The starting design was a helical minibinder of 71 residues that laid its second and third helices against a largely helical patch of the target, a Coccomyxa protein with a bifunctional inhibitor/plant lipid transfer protein/seed storage helical domain.

Target sequence: MKCTIPIAFPVLLLCWATSSSAAATSGYGSSSGNGGGSGSQCQSGCCNLGRTVFEGACESFASYFKNDADAALSESDADFQARVADAPVPSSRCCIDARAYTQYSCACNSDLMNAAASRGVSNNAVRVVGRATRFSICTSSSNGGAIQGGC

Starting design: SLSEEERELIEELVEEVMEEARRELDDEEDIEFFRNELEILKSEDLSYEEFKELAEDLRELLKFFAEEKRR

Predicted structure:
């Protein structure tokens, strides 16, 4: 939050609006000008997309699968469909990000997996969100196999 | 419901995003991805303000796709 000059109330509203956008532009493993990454730097757009999925509009959807990712990845399609049906419903903004994540095969992108692991997002969490997107309303049953991209 | 003026502004914004996509991206699958996303947004019952916000999110994604291409 950056409200250094509260001369008038409109300035406070502007400060509130601008503080969110800075956090949304960084990807996992990015060097934000100070060279921070310790061998987990990422040159893939999947690191940007992954962070918007796990920390942006899809955070509630993605979080539903993170703690049980191993089981969720290995269960049958029917059981997984039921699991996804119980998850928070993705918003339109989440679906935009999740479809991009799947389109670019980010669920099997090793650069993302390496960069996200240092931030507490496991490899299986990265994989399971790709599976979850394919079973969600973001890729309706008529579009269920239509998303391009692997994994 | 959308006014006729708002519908025209939406189509103008759609064409603006698509022109940017064609200019910045080389991969036809990526360009088609953005066309499909805009069609999905047009099919939803969105106000003009909601459409504009989501279209701006698509333009931010486009920047990420364009940066990935340059690698």
């Amino acid at each position: 939050m950056k409200c250094t000059i509260p001369i008038a109330f409109p300035v406070l509203l502007l400060c509130w609006a601008t503080s969110s956008s800075a956090a949304a532009t960084s990807g996992y493993g990015s060097s934000s000008g100070n060279g921070g990454g310790s061998g987990s730097q990422c040159q893939s757009g999947c690191c940007n997309l992954g962070r918007t999925v796990f920390e942006g509009a899809c955070e509630s959807f993605a979080s539903y699968f993170k703690n049980d990712a191993d089981a969720a990845l290995s269960e049958s399609d029917a059981d997984f469909q039921a699991r996804v049906a119980d998850a928070p419903v993705p918003s339109s903004r989440c679906c935009i990000d999740a479809r991009a994540y799947t389109q670019y095969s980010c669920a099997c992108n090793s650069d993302l997996m390496n960069a996200a692991a240092s931030r507490g997002v496991s490899n299986n969490a990265v994989r399971v969100v790709g599976r979850a997107t394919r079973f969600s309303i973001c890729t309706s049953s008529s579009n269920g196999g239509a998303i391009q991209g692997g994994c | 419901s959308l006014s006729e003026e708002e519908r025209e502004l939406i189509e103008e914004l759609v064409e603006e995003v698509m022109e940017e996509a064609r200019r910045e991206l080389d991969d036809e699958e990526d360009i088609e991805f953005f066309r499909n996303e805009l069609e999905i947004l047009k099919s939803e019952d969105l106000s003009y303000e909601e459409f504009k916000e989501l279209a701006e999110d698509l333009r931010e994604l486009l920047k990420f796709f364009a940066e990935e291409k340059r690698r």

All structures and outcomes here were computed, so they are plausible predictions that no measurement has verified.

On binder helix 2, D30 hydrogen-bonded to target Y104, F33 lay against target R99, A100 and Q103, and E37 formed a salt bridge with target R99. On helix 3, L54 and L58 covered target I96, D57 paired with target R93, and F64 and F65 reached target N48, L49 and Y104.

The first design changed E to D at position 29, E to L at position 44 and F to L at position 64, which was very harmful for predicted binding. Binder E44 had hydrogen-bonded to target S92, something a leucine side chain cannot do, and F64 had rested on target N48. No reliable pose emerged to show which loss mattered.

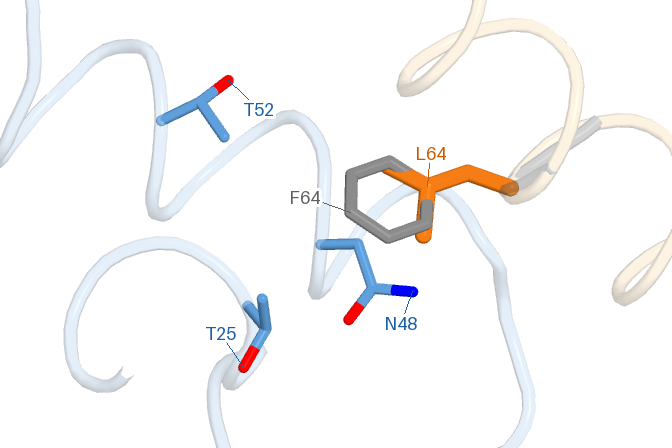
F to L at position 64, overlaid on the earlier pose near target N48 and T52, with the old side chain gray, the new one orange and target residues blue. The close-ups each come from a single predicted structure, whose polar contacts are dashed; a bond that most other predictions lack is treated as absent in the text.

Relative to the starting design, E to Y at position 37 with L to F at position 61 seemed to strongly disfavor complex formation. The binder could not be placed with confidence. Tyrosine removed the charge that had paired with target R99, while phenylalanine may have fitted poorly where binder L61 had grazed target L49, I96, D97 and A100.

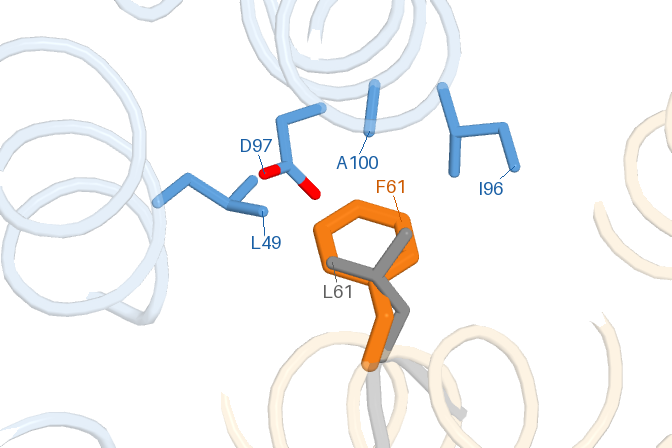
L to F at position 61, overlaid on the earlier pose among target L49, I96, D97 and A100.

With L to F at position 61, F to L at position 64 and R to Y at position 71, the complex was predicted to form far less readily. Binder R71 had hydrogen-bonded to target Q43. That bond and the packing along helix 3 were both at risk, but without a dependable pose I could not separate them.

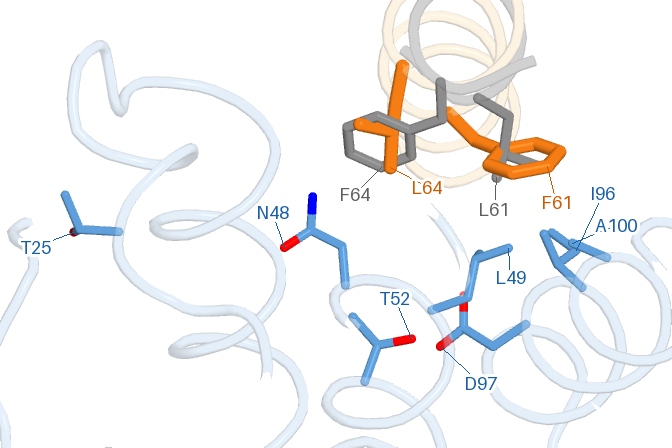
L to F at position 61 and F to L at position 64, with target N48, L49, I96 and A100.

For modelled binding, L to F at position 61 with R to K at position 71 was severely harmful. The pose was again uncertain. Since lysine kept the positive charge, suspicion fell on binder F61, now common to three poor designs, although it was never tested alone.

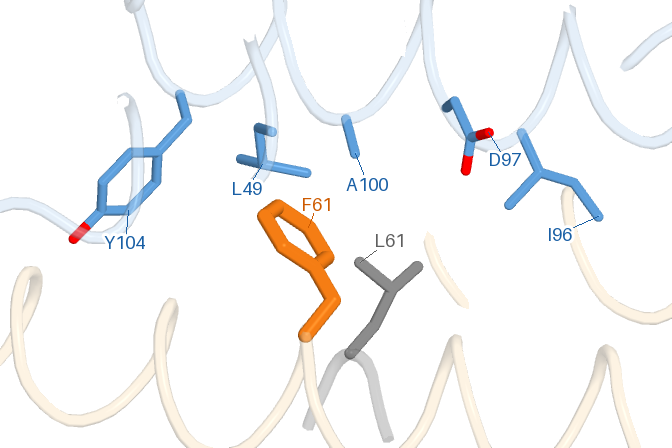
L to F at position 61, with target L49, I96, D97, A100 and Y104.

Changing F to Q at position 65 and R to Q at position 71 appeared to weigh heavily against the complex. No convincing pose remained. Binder F65 had lain against target L49 and Y104, and a polar amide was probably a poor cover for those hydrophobic surfaces.

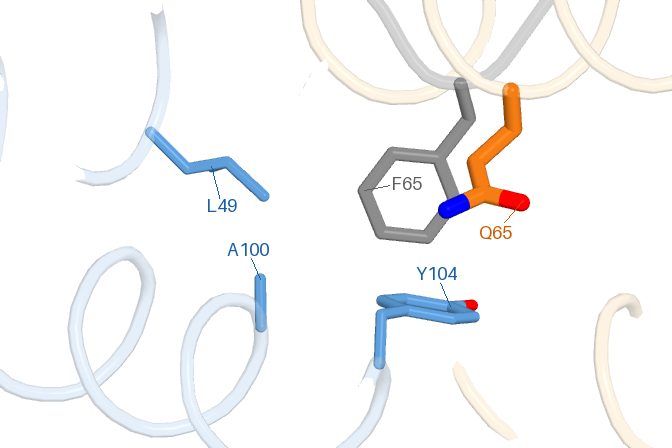
F to Q at position 65, beside target L49, A100 and Y104.

After F to N at position 64, F to I at position 65 and R to L at position 71, the complex was expected to form more readily. Binder N64 still met target N48, and I65 kept target Y104 while giving up L49. Binder L71 made no lasting contact, so the bond to target Q43 was evidently dispensable here. These contacts did not explain the gain, but all three substitutions were carried forward.

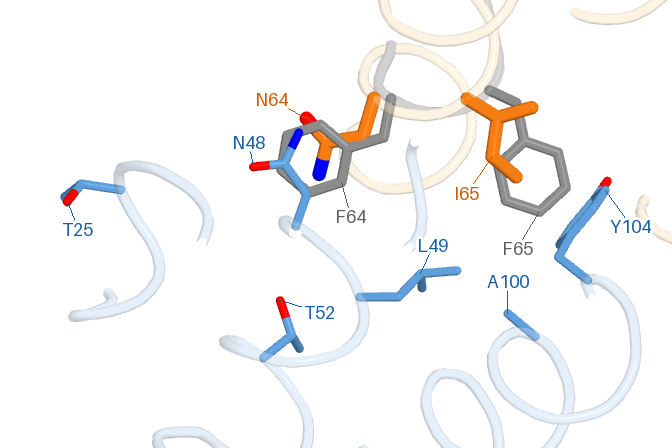
F to N at position 64 and F to I at position 65, with target N48, L49 and Y104.

On that background, D to Y at position 57, L to G at position 58 and I to A at position 65 badly damaged predicted binding. The substitutions removed the charge facing target R93 and cut back the side chains covering target I96 and Y104, leaving no trustworthy pose. Glycine may also have loosened helix 3.

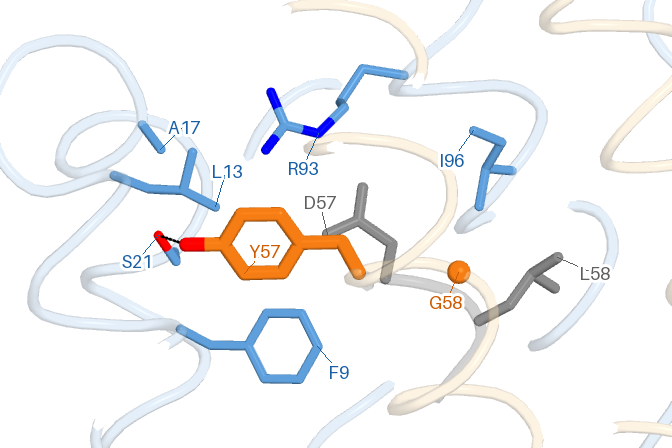
D to Y at position 57 and L to G at position 58, near target R93 and I96.

Against the best design so far, L to F at position 54, N to S at position 64 and K to M at position 69 seemed to disfavor association sharply. The binder found no clear placement. Its L54 had nestled against target S92, R93 and I96, where a rigid ring might not fit, though serine could also have weakened the contact with target N48.

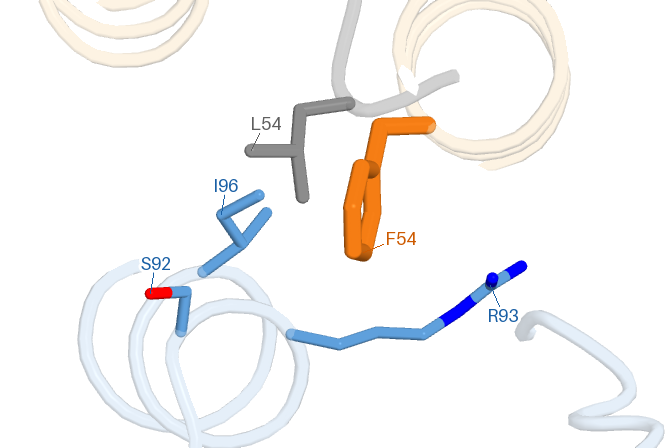
L to F at position 54, with target S92, R93 and I96.

Given F to Y at position 33, L to Y at position 54 and E to Y at position 68, the binder was predicted to associate much less readily. All three original residues had touched the target, with binder E68 lying on target S44 and G45. Extra bulk or a buried hydroxyl could have been responsible, but the pose was too uncertain to tell.

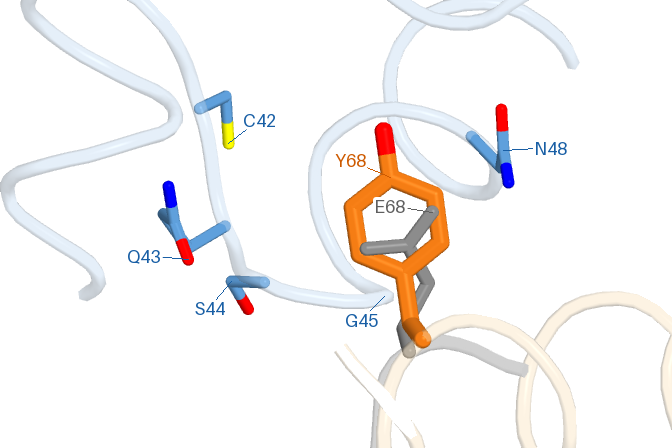
E to Y at position 68, overlaid on the earlier pose near target Q43, S44 and G45.

Substituting E to W at position 37 and N to T at position 64 was highly detrimental to computed binding. No reliable pose survived. As with tyrosine earlier, an aromatic ring apparently could not replace the salt bridge to target R99, although threonine, a poor helix former, may have contributed.

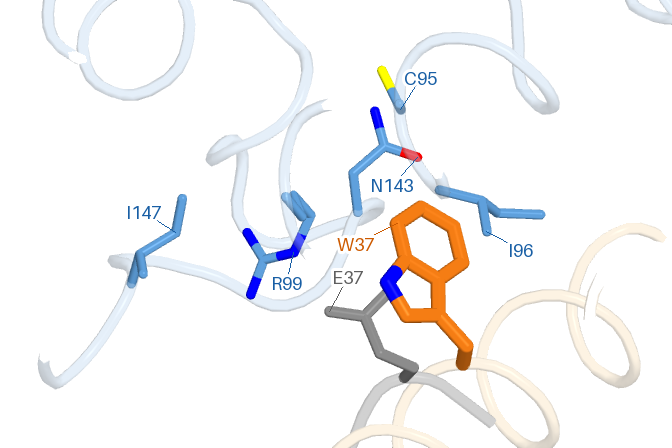
E to W at position 37, near target I96, R99 and N143.

Relative to the best design so far, E to R at position 29, D to H at position 57 and I to F at position 65 seemed to favor complex formation. Binder H57 traded the salt bridge for packing against target R93, I96 and D97 and a hydrogen bond to D97. Histidine can donate a hydrogen bond to a carboxylate that aspartate would repel, which made it a plausible, though unisolated, contributor. Binder R29 only brushed target Q103, and the restored F65 stayed on target Y104. Elsewhere, binder I40 gained target N143 while L61 eased off target A100. All three substitutions were kept.

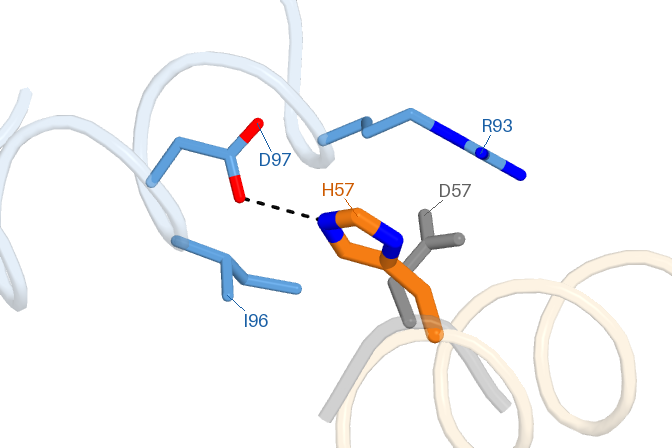
D to H at position 57, with target R93, I96 and D97.

With E to F at position 37 and E to R at position 68, the complex was expected to form far less readily. Once more, an aromatic residue in place of the acid facing target R99 went with an unresolved pose. The charge reversal beside target G45 could have added to the damage.

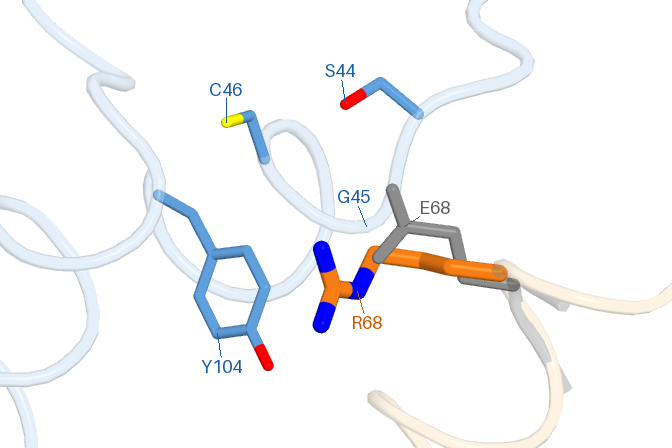
E to R at position 68, overlaid on the earlier pose near target S44, G45 and Y104.

For predicted binding, R to Q at position 29 with D to L at position 30 was inconsequential. Binder Q29 remained peripheral, and L30 lay against target Y104 without the former hydrogen bond, suggesting that this bond contributed little. Neither substitution was retained.

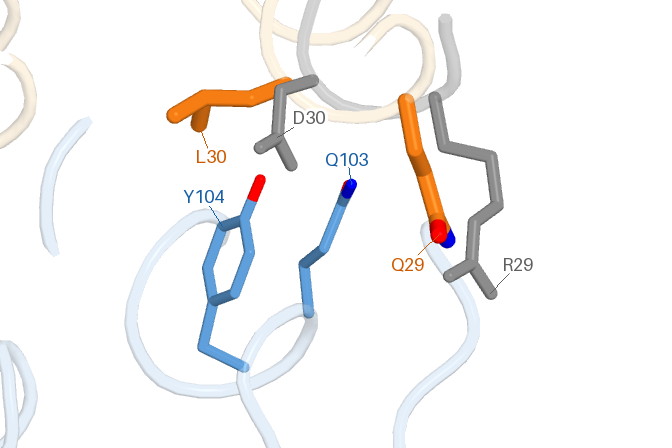
R to Q at position 29 and D to L at position 30, beside target Q103 and Y104.

Changing E to Y at position 44 and L to H at position 61 seemed to leave complex formation essentially unaffected. Binder Y44 lost the hydrogen bond to target S92, while H61 settled against target L49, I96, D97 and A100 and hydrogen-bonded to D97. A ring could therefore fit here, perhaps helped by a polar group that phenylalanine lacked. The pose shifted, taking binder D30 from target Y104 to Q103, and gains and losses may have cancelled. The best design so far stood.

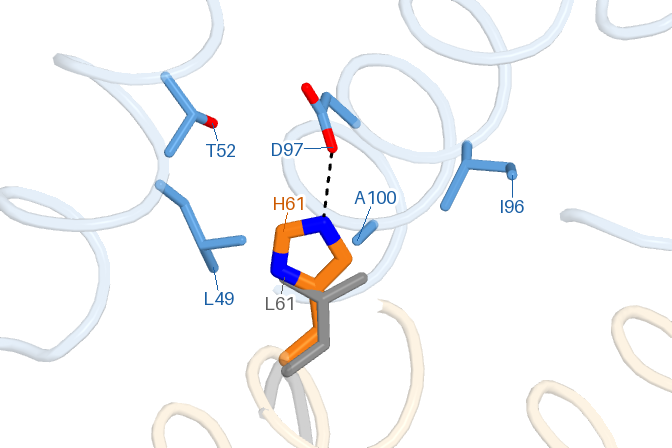
L to H at position 61, with the old binder overlaid on the new pose, among target L49, I96, D97 and A100.

After L to F at position 58, F to H at position 65 and E to Y at position 68, the modelled complex formed much less readily. Binder F58 still met target I96, H65 added a hydrogen bond to target Y104, and Y68 spread over target G45, L49 and Y104. However, the binder moved, separating its D30 from target Y104 and its L54 from target S92. The preceding design had tolerated those same losses, so the contacts did not account for the drop.

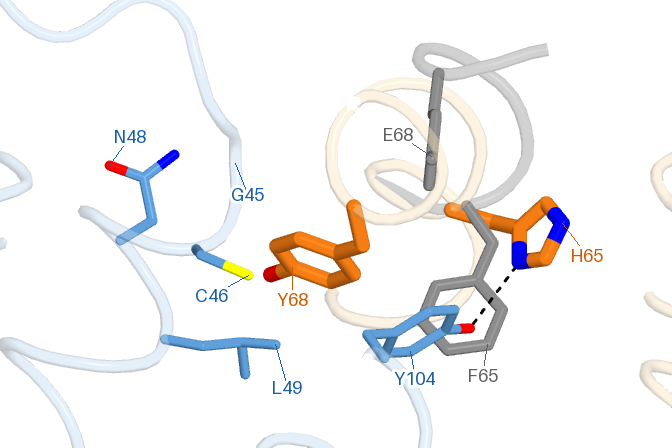
F to H at position 65 and E to Y at position 68, with the old binder overlaid on the new pose, near target G45, L49 and Y104.

For predicted binding, N to W at position 64 with E to D at position 68 was beneficial. Binder W64 kept target N48 and extended onto the hydrophobic L49. Where E68 had simply rested on target G45, the shorter D68 hydrogen-bonded to target S44 and the G45 backbone. Either substitution could have supplied the gain. Binder D30 switched its hydrogen bond to target Q103, while L54 and H57 lost contact with target S92 and I96, respectively. Both substitutions were kept.

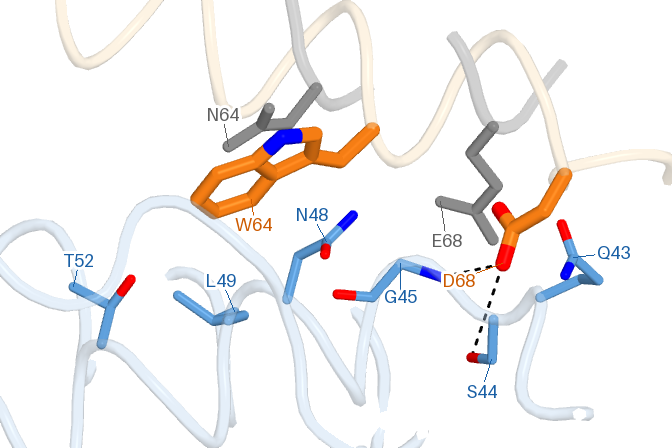
N to W at position 64 and E to D at position 68, with target S44, G45, N48 and L49.

That design was the best overall, predicted to bind far better than the start and with a confidently modelled interface. It differed from the start by R29, H57, W64, D68 and L71.

Final design: SLSEEERELIEELVEEVMEEARRELDDERDIEFFRNELEILKSEDLSYEEFKELAEHLRELLKWFAEDKRL

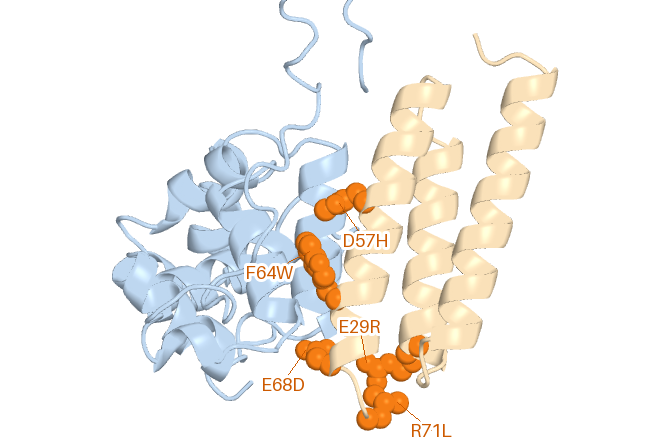
The final complex, with the target pale blue, the binder pale orange and side chains that differ from the start as orange spheres.

Taken together, the predictions favored a hydrophobic center, with binder F33 against target R99, A100 and Q103, leucines at 54 and 58 over target I96, and a substantial nonpolar residue at 65, phenylalanine or isoleucine, on target Y104. Around it they favored matched polar partners: binder E37 for target R99, H57 for target R93 and D97, and D68 for target S44 and G45, the last accompanied by W64 across target N48 and L49. Binder positions 29, 30 and 71 looked more forgiving.

Because substitutions always came in groups, the warnings remained inferences. The predictions argued against aromatic residues at 37 or 54, phenylalanine at 61, glycine or phenylalanine at 58, small or polar residues at 65, and tyrosine or arginine at 68.